# Editing a minibinder against a Bacillus PemK/MazF toxin

The target is a type II toxin-antitoxin system PemK/MazF family toxin from Bacillus.

Target sequence: MIQVGDIYLVEVAFEDDPSKSKPRPVVIIDVDKNNNVTFLAISEITSQSPSNPPKYYDQFKSPINKWKQAGLDKMSYVKTHKISAIQDRELKRYLGKMEFEDLYRAIEKIKDNLK

Starting binder: MSEKEKKEAEKLYREGLNIIKNKNGKASLKAKRRAIFEVMEEISKYEGIEDEDLAYKLYYIMGQLLVLALEFKEKLEKEKQ

All structures and binding effects here are model predictions, and experiments might show something different.

## Round 1

Q: What happens when the binder takes R34K and F37K together?

A: The pair is predicted to diminish binding sharply. Binder Arg34 had a salt bridge to target Asp32 and hydrogen bonds to the backbone of Asp32 and Val37, while binder Phe37 lay against target Asp30, Asp32, Phe39, Leu40 and Ala41. The model cannot place the variant reliably. Lysine offers neither arginine's spread of hydrogen bond donors nor a broad ring, so either edit could be responsible.

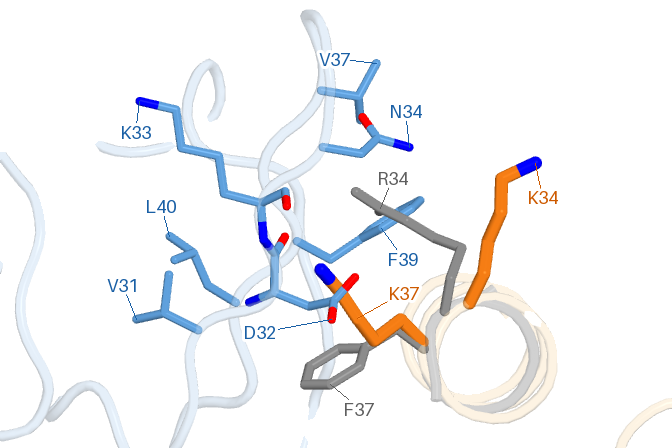
R34K and F37K overlaid on the earlier pose near target Asp32, Val37 and Phe39, with old side chains gray, new ones orange and target residues blue. These views use one predicted model apiece and draw its polar contacts as dashes; the text follows the consensus of the predictions, so the two can differ.

## Round 2

Q: How do F37M and L66V fare?

A: Predicted binding holds steady. Binder Met37 reaches the same target residues as the phenylalanine, suggesting that a flexible hydrophobic chain can stand in for the ring. The shorter Val66 keeps target Ile83 but loses Ile29.

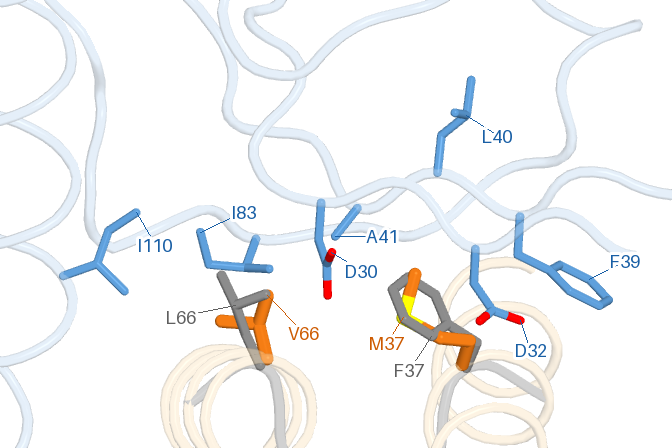
F37M and L66V with target Phe39, Leu40, Ala41 and Ile83.

## Round 3

Q: What does R33Y do on its own?

A: By the model, the binder becomes far less likely to bind. Its Arg33 formed salt bridges with target Asp30 and Asp32 and a hydrogen bond to the Val31 backbone. With tyrosine, no dependable pose emerges, probably because a neutral ring cannot pair with those acids.

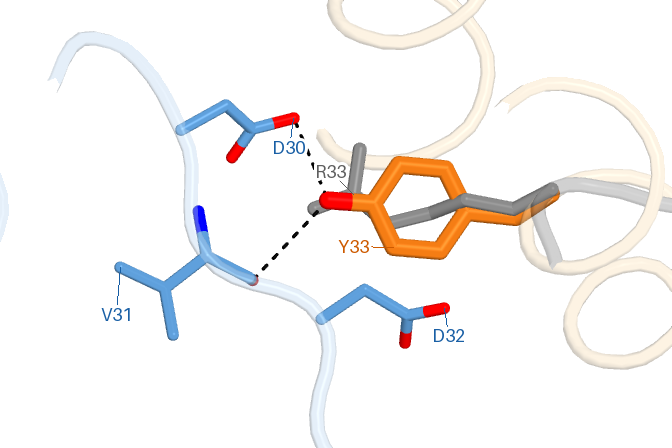
R33Y beside target Asp30, Val31 and Asp32.

## Round 4

Q: What about Y60W with L66V?

A: The model sees little difference in binding. Binder Tyr60 rested on target Leu114 and hydrogen bonded to its backbone, whereas tryptophan only grazes it. Val66 again loses target Ile29, and binder Tyr59 picks up target Tyr57. The Tyr60 hydrogen bond appears dispensable.

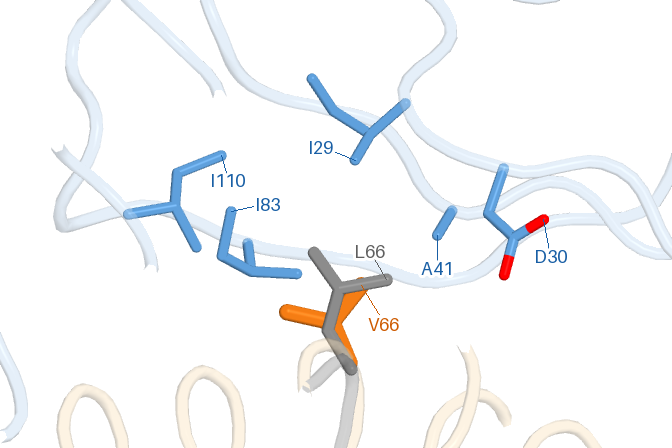
L66V among target Ile29, Ile83 and Ile110.

## Round 5

Q: How does the binder respond to M40Y and Q64L?

A: These edits are predicted to diminish binding greatly. Binder Tyr40 adds target Ala41 to methionine's contact with Ala85, while Leu64 nearly loses glutamine's contact with target Leu114. Elsewhere, binder Arg34 loses its backbone hydrogen bonds and Glu38 leaves target Phe39. The bulky tyrosine may shift the binder's second helix, though neither edit is tested alone.

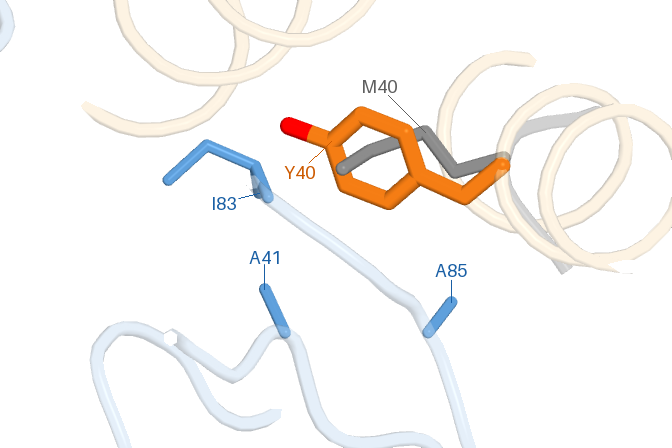
M40Y near target Ala41, Ile83 and Ala85.

## Round 6

Q: What comes of F37W plus E41A?

A: This variant is much less likely to bind, by the model. Binder Trp37 keeps the old ring's neighbors and adds a hydrogen bond to target Asp30. Ala41 retains only target Phe39, giving up glutamate's contacts with Ala85, Ile86 and Gln87.

Despite small packing gains elsewhere, binder Arg33 loses its bridge to target Asp32 and Arg34 its backbone hydrogen bonds. Disturbing these arginines may be the real cost, and either edit could cause it.

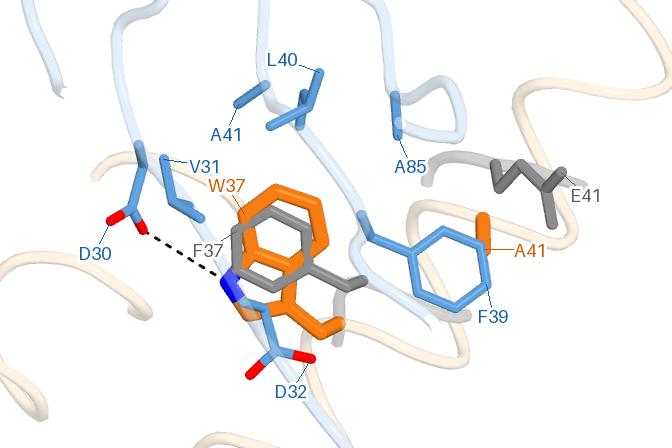
F37W and E41A with target Asp30, Asp32, Phe39 and Ala85.

## Round 7

Q: Where do K30L and L66M leave the design?

A: Its predicted binding is about the same. Binder position 30 has no lasting target contact either way. Met66 adds target Asp30 and Ala41 to leucine's Ile29 and Ile83. Nearby, binder Tyr59 gains target Tyr57, while binder Tyr56 and Met62 lose target Phe60 and Ser84, respectively.

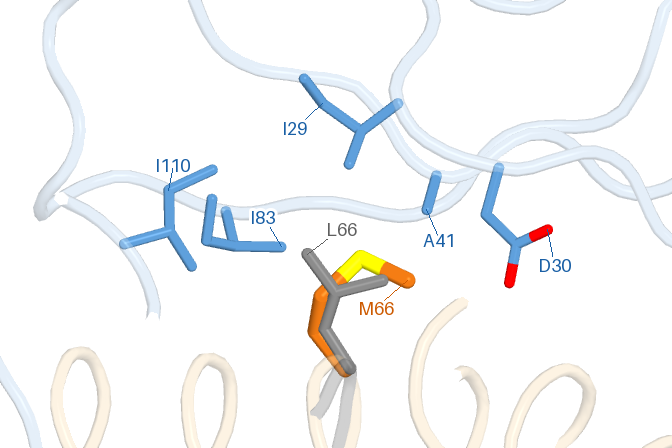
L66M among target Ile29, Asp30, Ala41 and Ile83.

## Round 8

Q: What is the effect of R33Q with L66I?

A: A steep drop in binding is predicted, and the model finds no trustworthy pose. Glutamine can hydrogen bond but lacks the charge that paired binder Arg33 with target Asp30 and Asp32. Given round 3 and the tolerance of binder position 66 so far, R33Q is the likelier cause.

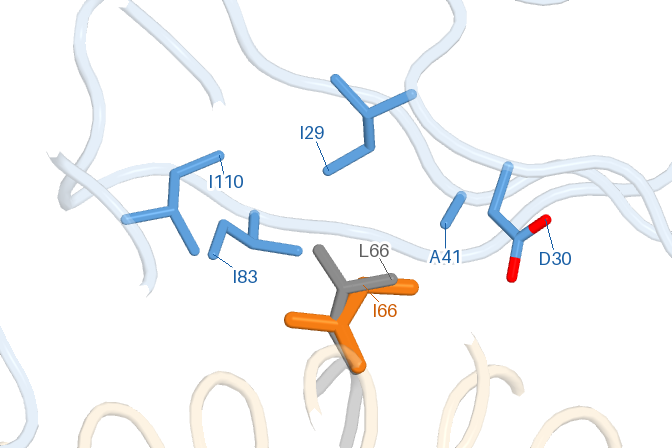
L66I with target Ile29, Ile83 and Ile110.

## Round 9

Q: How does Y56K perform?

A: It is predicted to boost binding and becomes the running best. The binder's tyrosine sat against target Tyr57 and Phe60; the lysine instead lies against the target's own Tyr56, where its long chain may suit the ring. Binder Tyr59 also gains target Tyr57, but that happened without benefit in rounds 4 and 7.

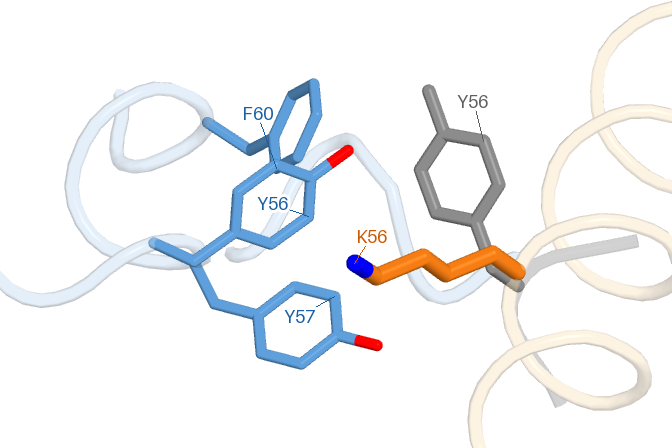
Y56K beside target Tyr56, Tyr57 and Phe60.

## Round 10

Q: With Y56K carried forward, what do E38D and E41I do?

A: They leave predicted binding level with the running best. The shorter binder Asp38 hardly reaches target Phe39, which glutamate touched. Ile41 preserves packing on target Phe39, Ala85 and Ile86 and removes a negative charge near Glu90. Bulk may matter more than charge at binder position 41.

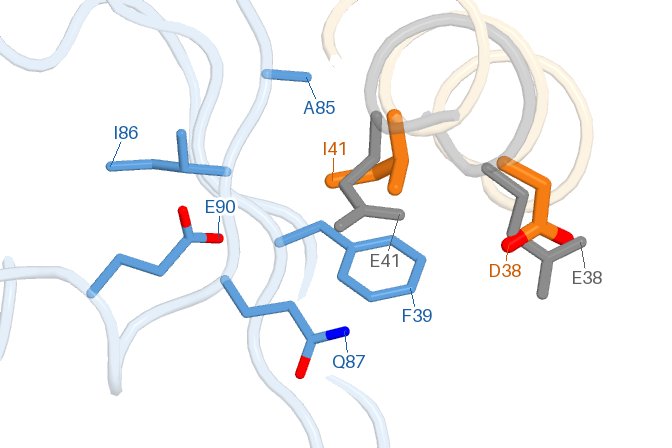
E38D and E41I near target Phe39, Ala85, Ile86 and Glu90.

## Round 11

Q: What follows from Y59D?

A: By the model, the design is about as likely to bind as before. Binder Tyr59 leaned on target Tyr57, His81 and Lys82. Aspartate exchanges that packing for a salt bridge to Lys82, apparently an even trade, and the edit is not kept.

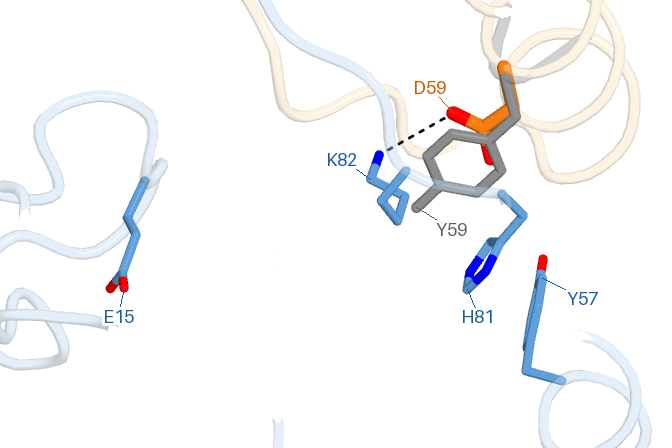
Y59D with target Tyr57, His81 and Lys82.

## Round 12

Q: How do L66A and V67I work out?

A: Predicted binding hardly moves. Binder Ala66 keeps target Ile83 but drops Ile29 and Ile110, and binder Met62 loses Ile83. The larger Ile67 reaches target Ile110 as well as Lys111 and Leu114, perhaps offsetting the smaller neighbor.

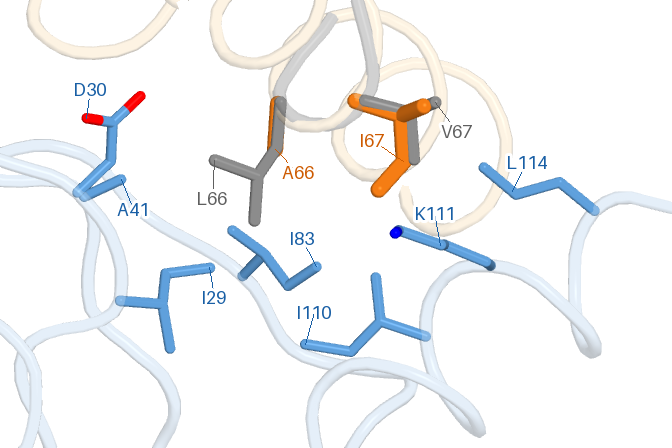
L66A and V67I among target Ile83, Ile110, Lys111 and Leu114.

## Round 13

Q: What does the model make of S44T?

A: It predicts essentially unchanged binding. Binder Thr44 keeps serine's hydrogen bond to the target Ala85 backbone, as both carry a hydroxyl. The slightly larger side chain also touches target Ser84, with no evident benefit.

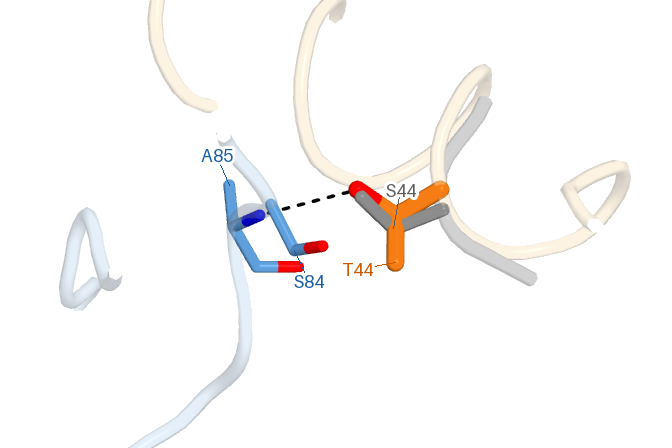
S44T beside target Ser84 and Ala85.

## Round 14

Q: What happens with K56D and A69S?

A: Together they make the design far less likely to bind, by the model. Binder Asp56 swaps lysine's packing on target Tyr56 for a hydrogen bond to Tyr57, while binder Glu52 loses its own bond to Tyr57. Ser69 hydrogen bonds to target Asp30, which alanine only brushed. The new bonds may not repay the cost of taking polar groups out of water, but the edits cannot be judged separately.

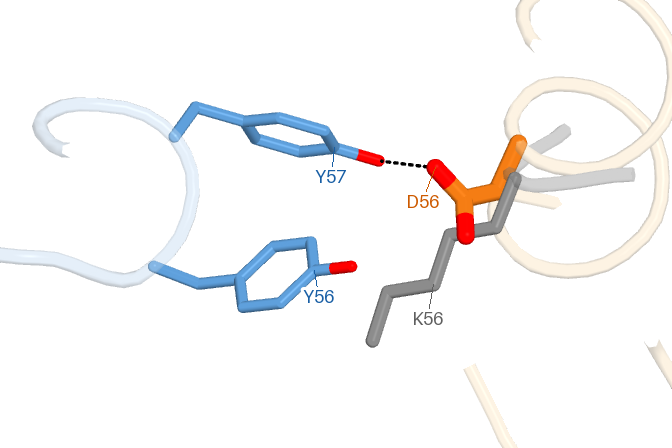
K56D near target Tyr56 and Tyr57.

## Round 15

Q: How does R34Y fare alongside G63L?

A: The combination is predicted to diminish binding. Binder Tyr34 still touches target Asn34 and Phe39 but loses arginine's salt bridge to Asp32 and its backbone hydrogen bonds. Leu63 packs against target Ile83 and Leu114, which glycine scarcely reached. The lost polar contacts are a plausible cause, though crowding by leucine is also possible.

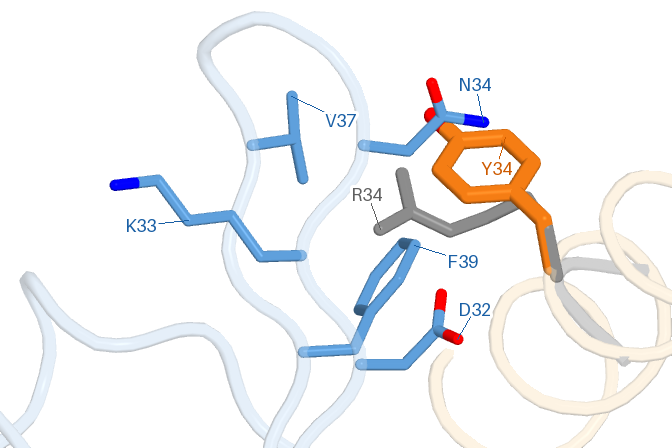
R34Y with target Asp32, Asn34, Val37 and Phe39.

## Round 16

Q: What if M1S accompanies Y59D?

A: This pair is predicted to boost binding and becomes the running best. Binder Asp59 again trades ring packing for a salt bridge to target Lys82, and position 1 has no steady target contact before or after. Binder Lys56 leaves target Tyr56, and binder Glu47 comes near the like-charged target Glu44. Since Y59D alone made no difference, the contacts do not explain the gain.

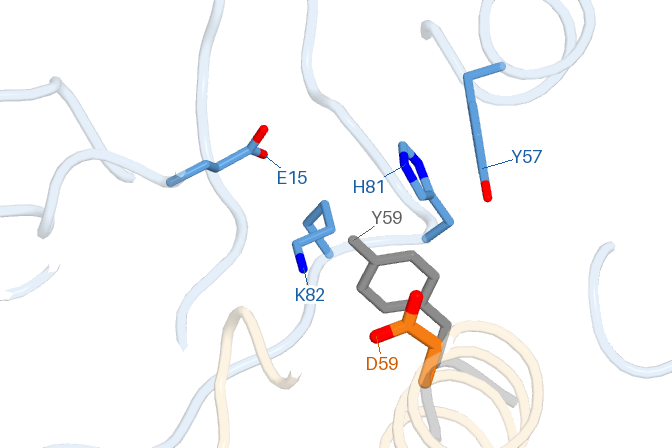
Y59D beside target Tyr57, His81 and Lys82.

## Round 17

Q: With M1S and Y59D carried forward, what does L66F do?

A: Predicted binding stays comparable, so the running best stands. Binder Phe66 adds target Asp30 and Ala41 to leucine's Ile29, Ile83 and Ile110, and binder Ser44 gains target Ser84. As with methionine, wider contact brings no clear advantage.

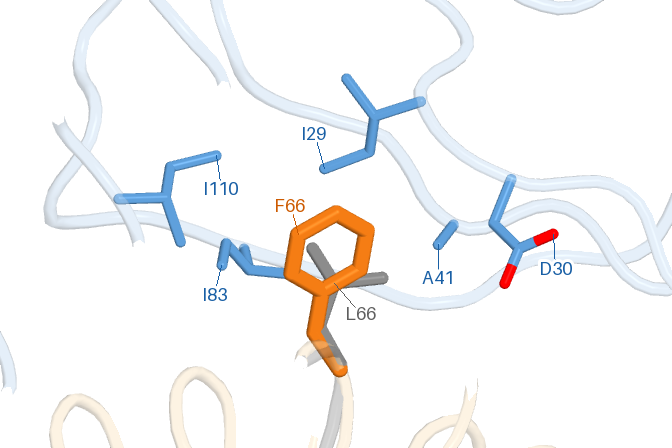
L66F among target Ile29, Asp30, Ala41, Ile83 and Ile110.

## What this target wants

The overall best comes from round 16 and carries M1S, Y56K and Y59D. By the model, it is far more likely to bind than the starting design, and its interface is confidently predicted.

Final binder: SSEKEKKEAEKLYREGLNIIKNKNGKASLKAKRRAIFEVMEEISKYEGIEDEDLAKKLDYIMGQLLVLALEFKEKLEKEKQ

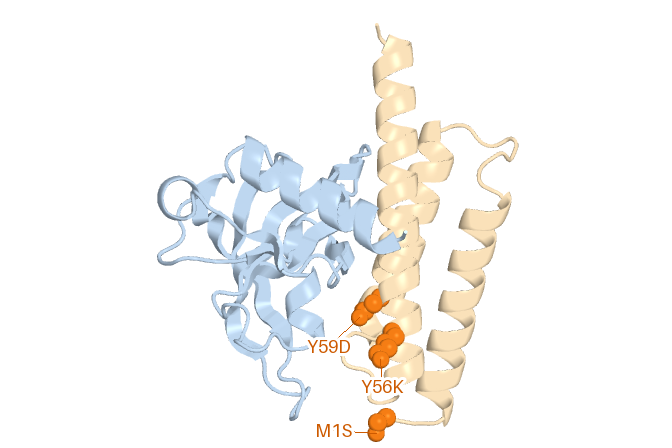
The final complex, with the target pale blue, the binder pale orange and side chains that differ from the start as orange spheres.

The predictions favor arginines at binder positions 33 and 34, facing target Asp30, Asp32 and the nearby backbone. The evidence is clearest for Arg33, the only one edited alone. Beside them, the model favors phenylalanine or methionine at 37 and enough bulk at 41, glutamate or isoleucine, to cover target Phe39 and Ala85. Serine or threonine at 44 supplies a hydroxyl for the Ala85 backbone.

On the binder's third helix, hydrophobic residues at 62, 66 and 67 cover target Ile83, Ile110 and Leu114, and position 66 tolerates a wide range of sizes. The predictions prefer lysine to tyrosine at 56, while Asp59 opposite target Lys82 helps only in company with M1S.

They argue against replacing either arginine or disturbing its contacts, and against the pairs M40Y with Q64L, F37W with E41A, and K56D with A69S. Each of those pairs adds contacts yet is predicted to diminish binding greatly.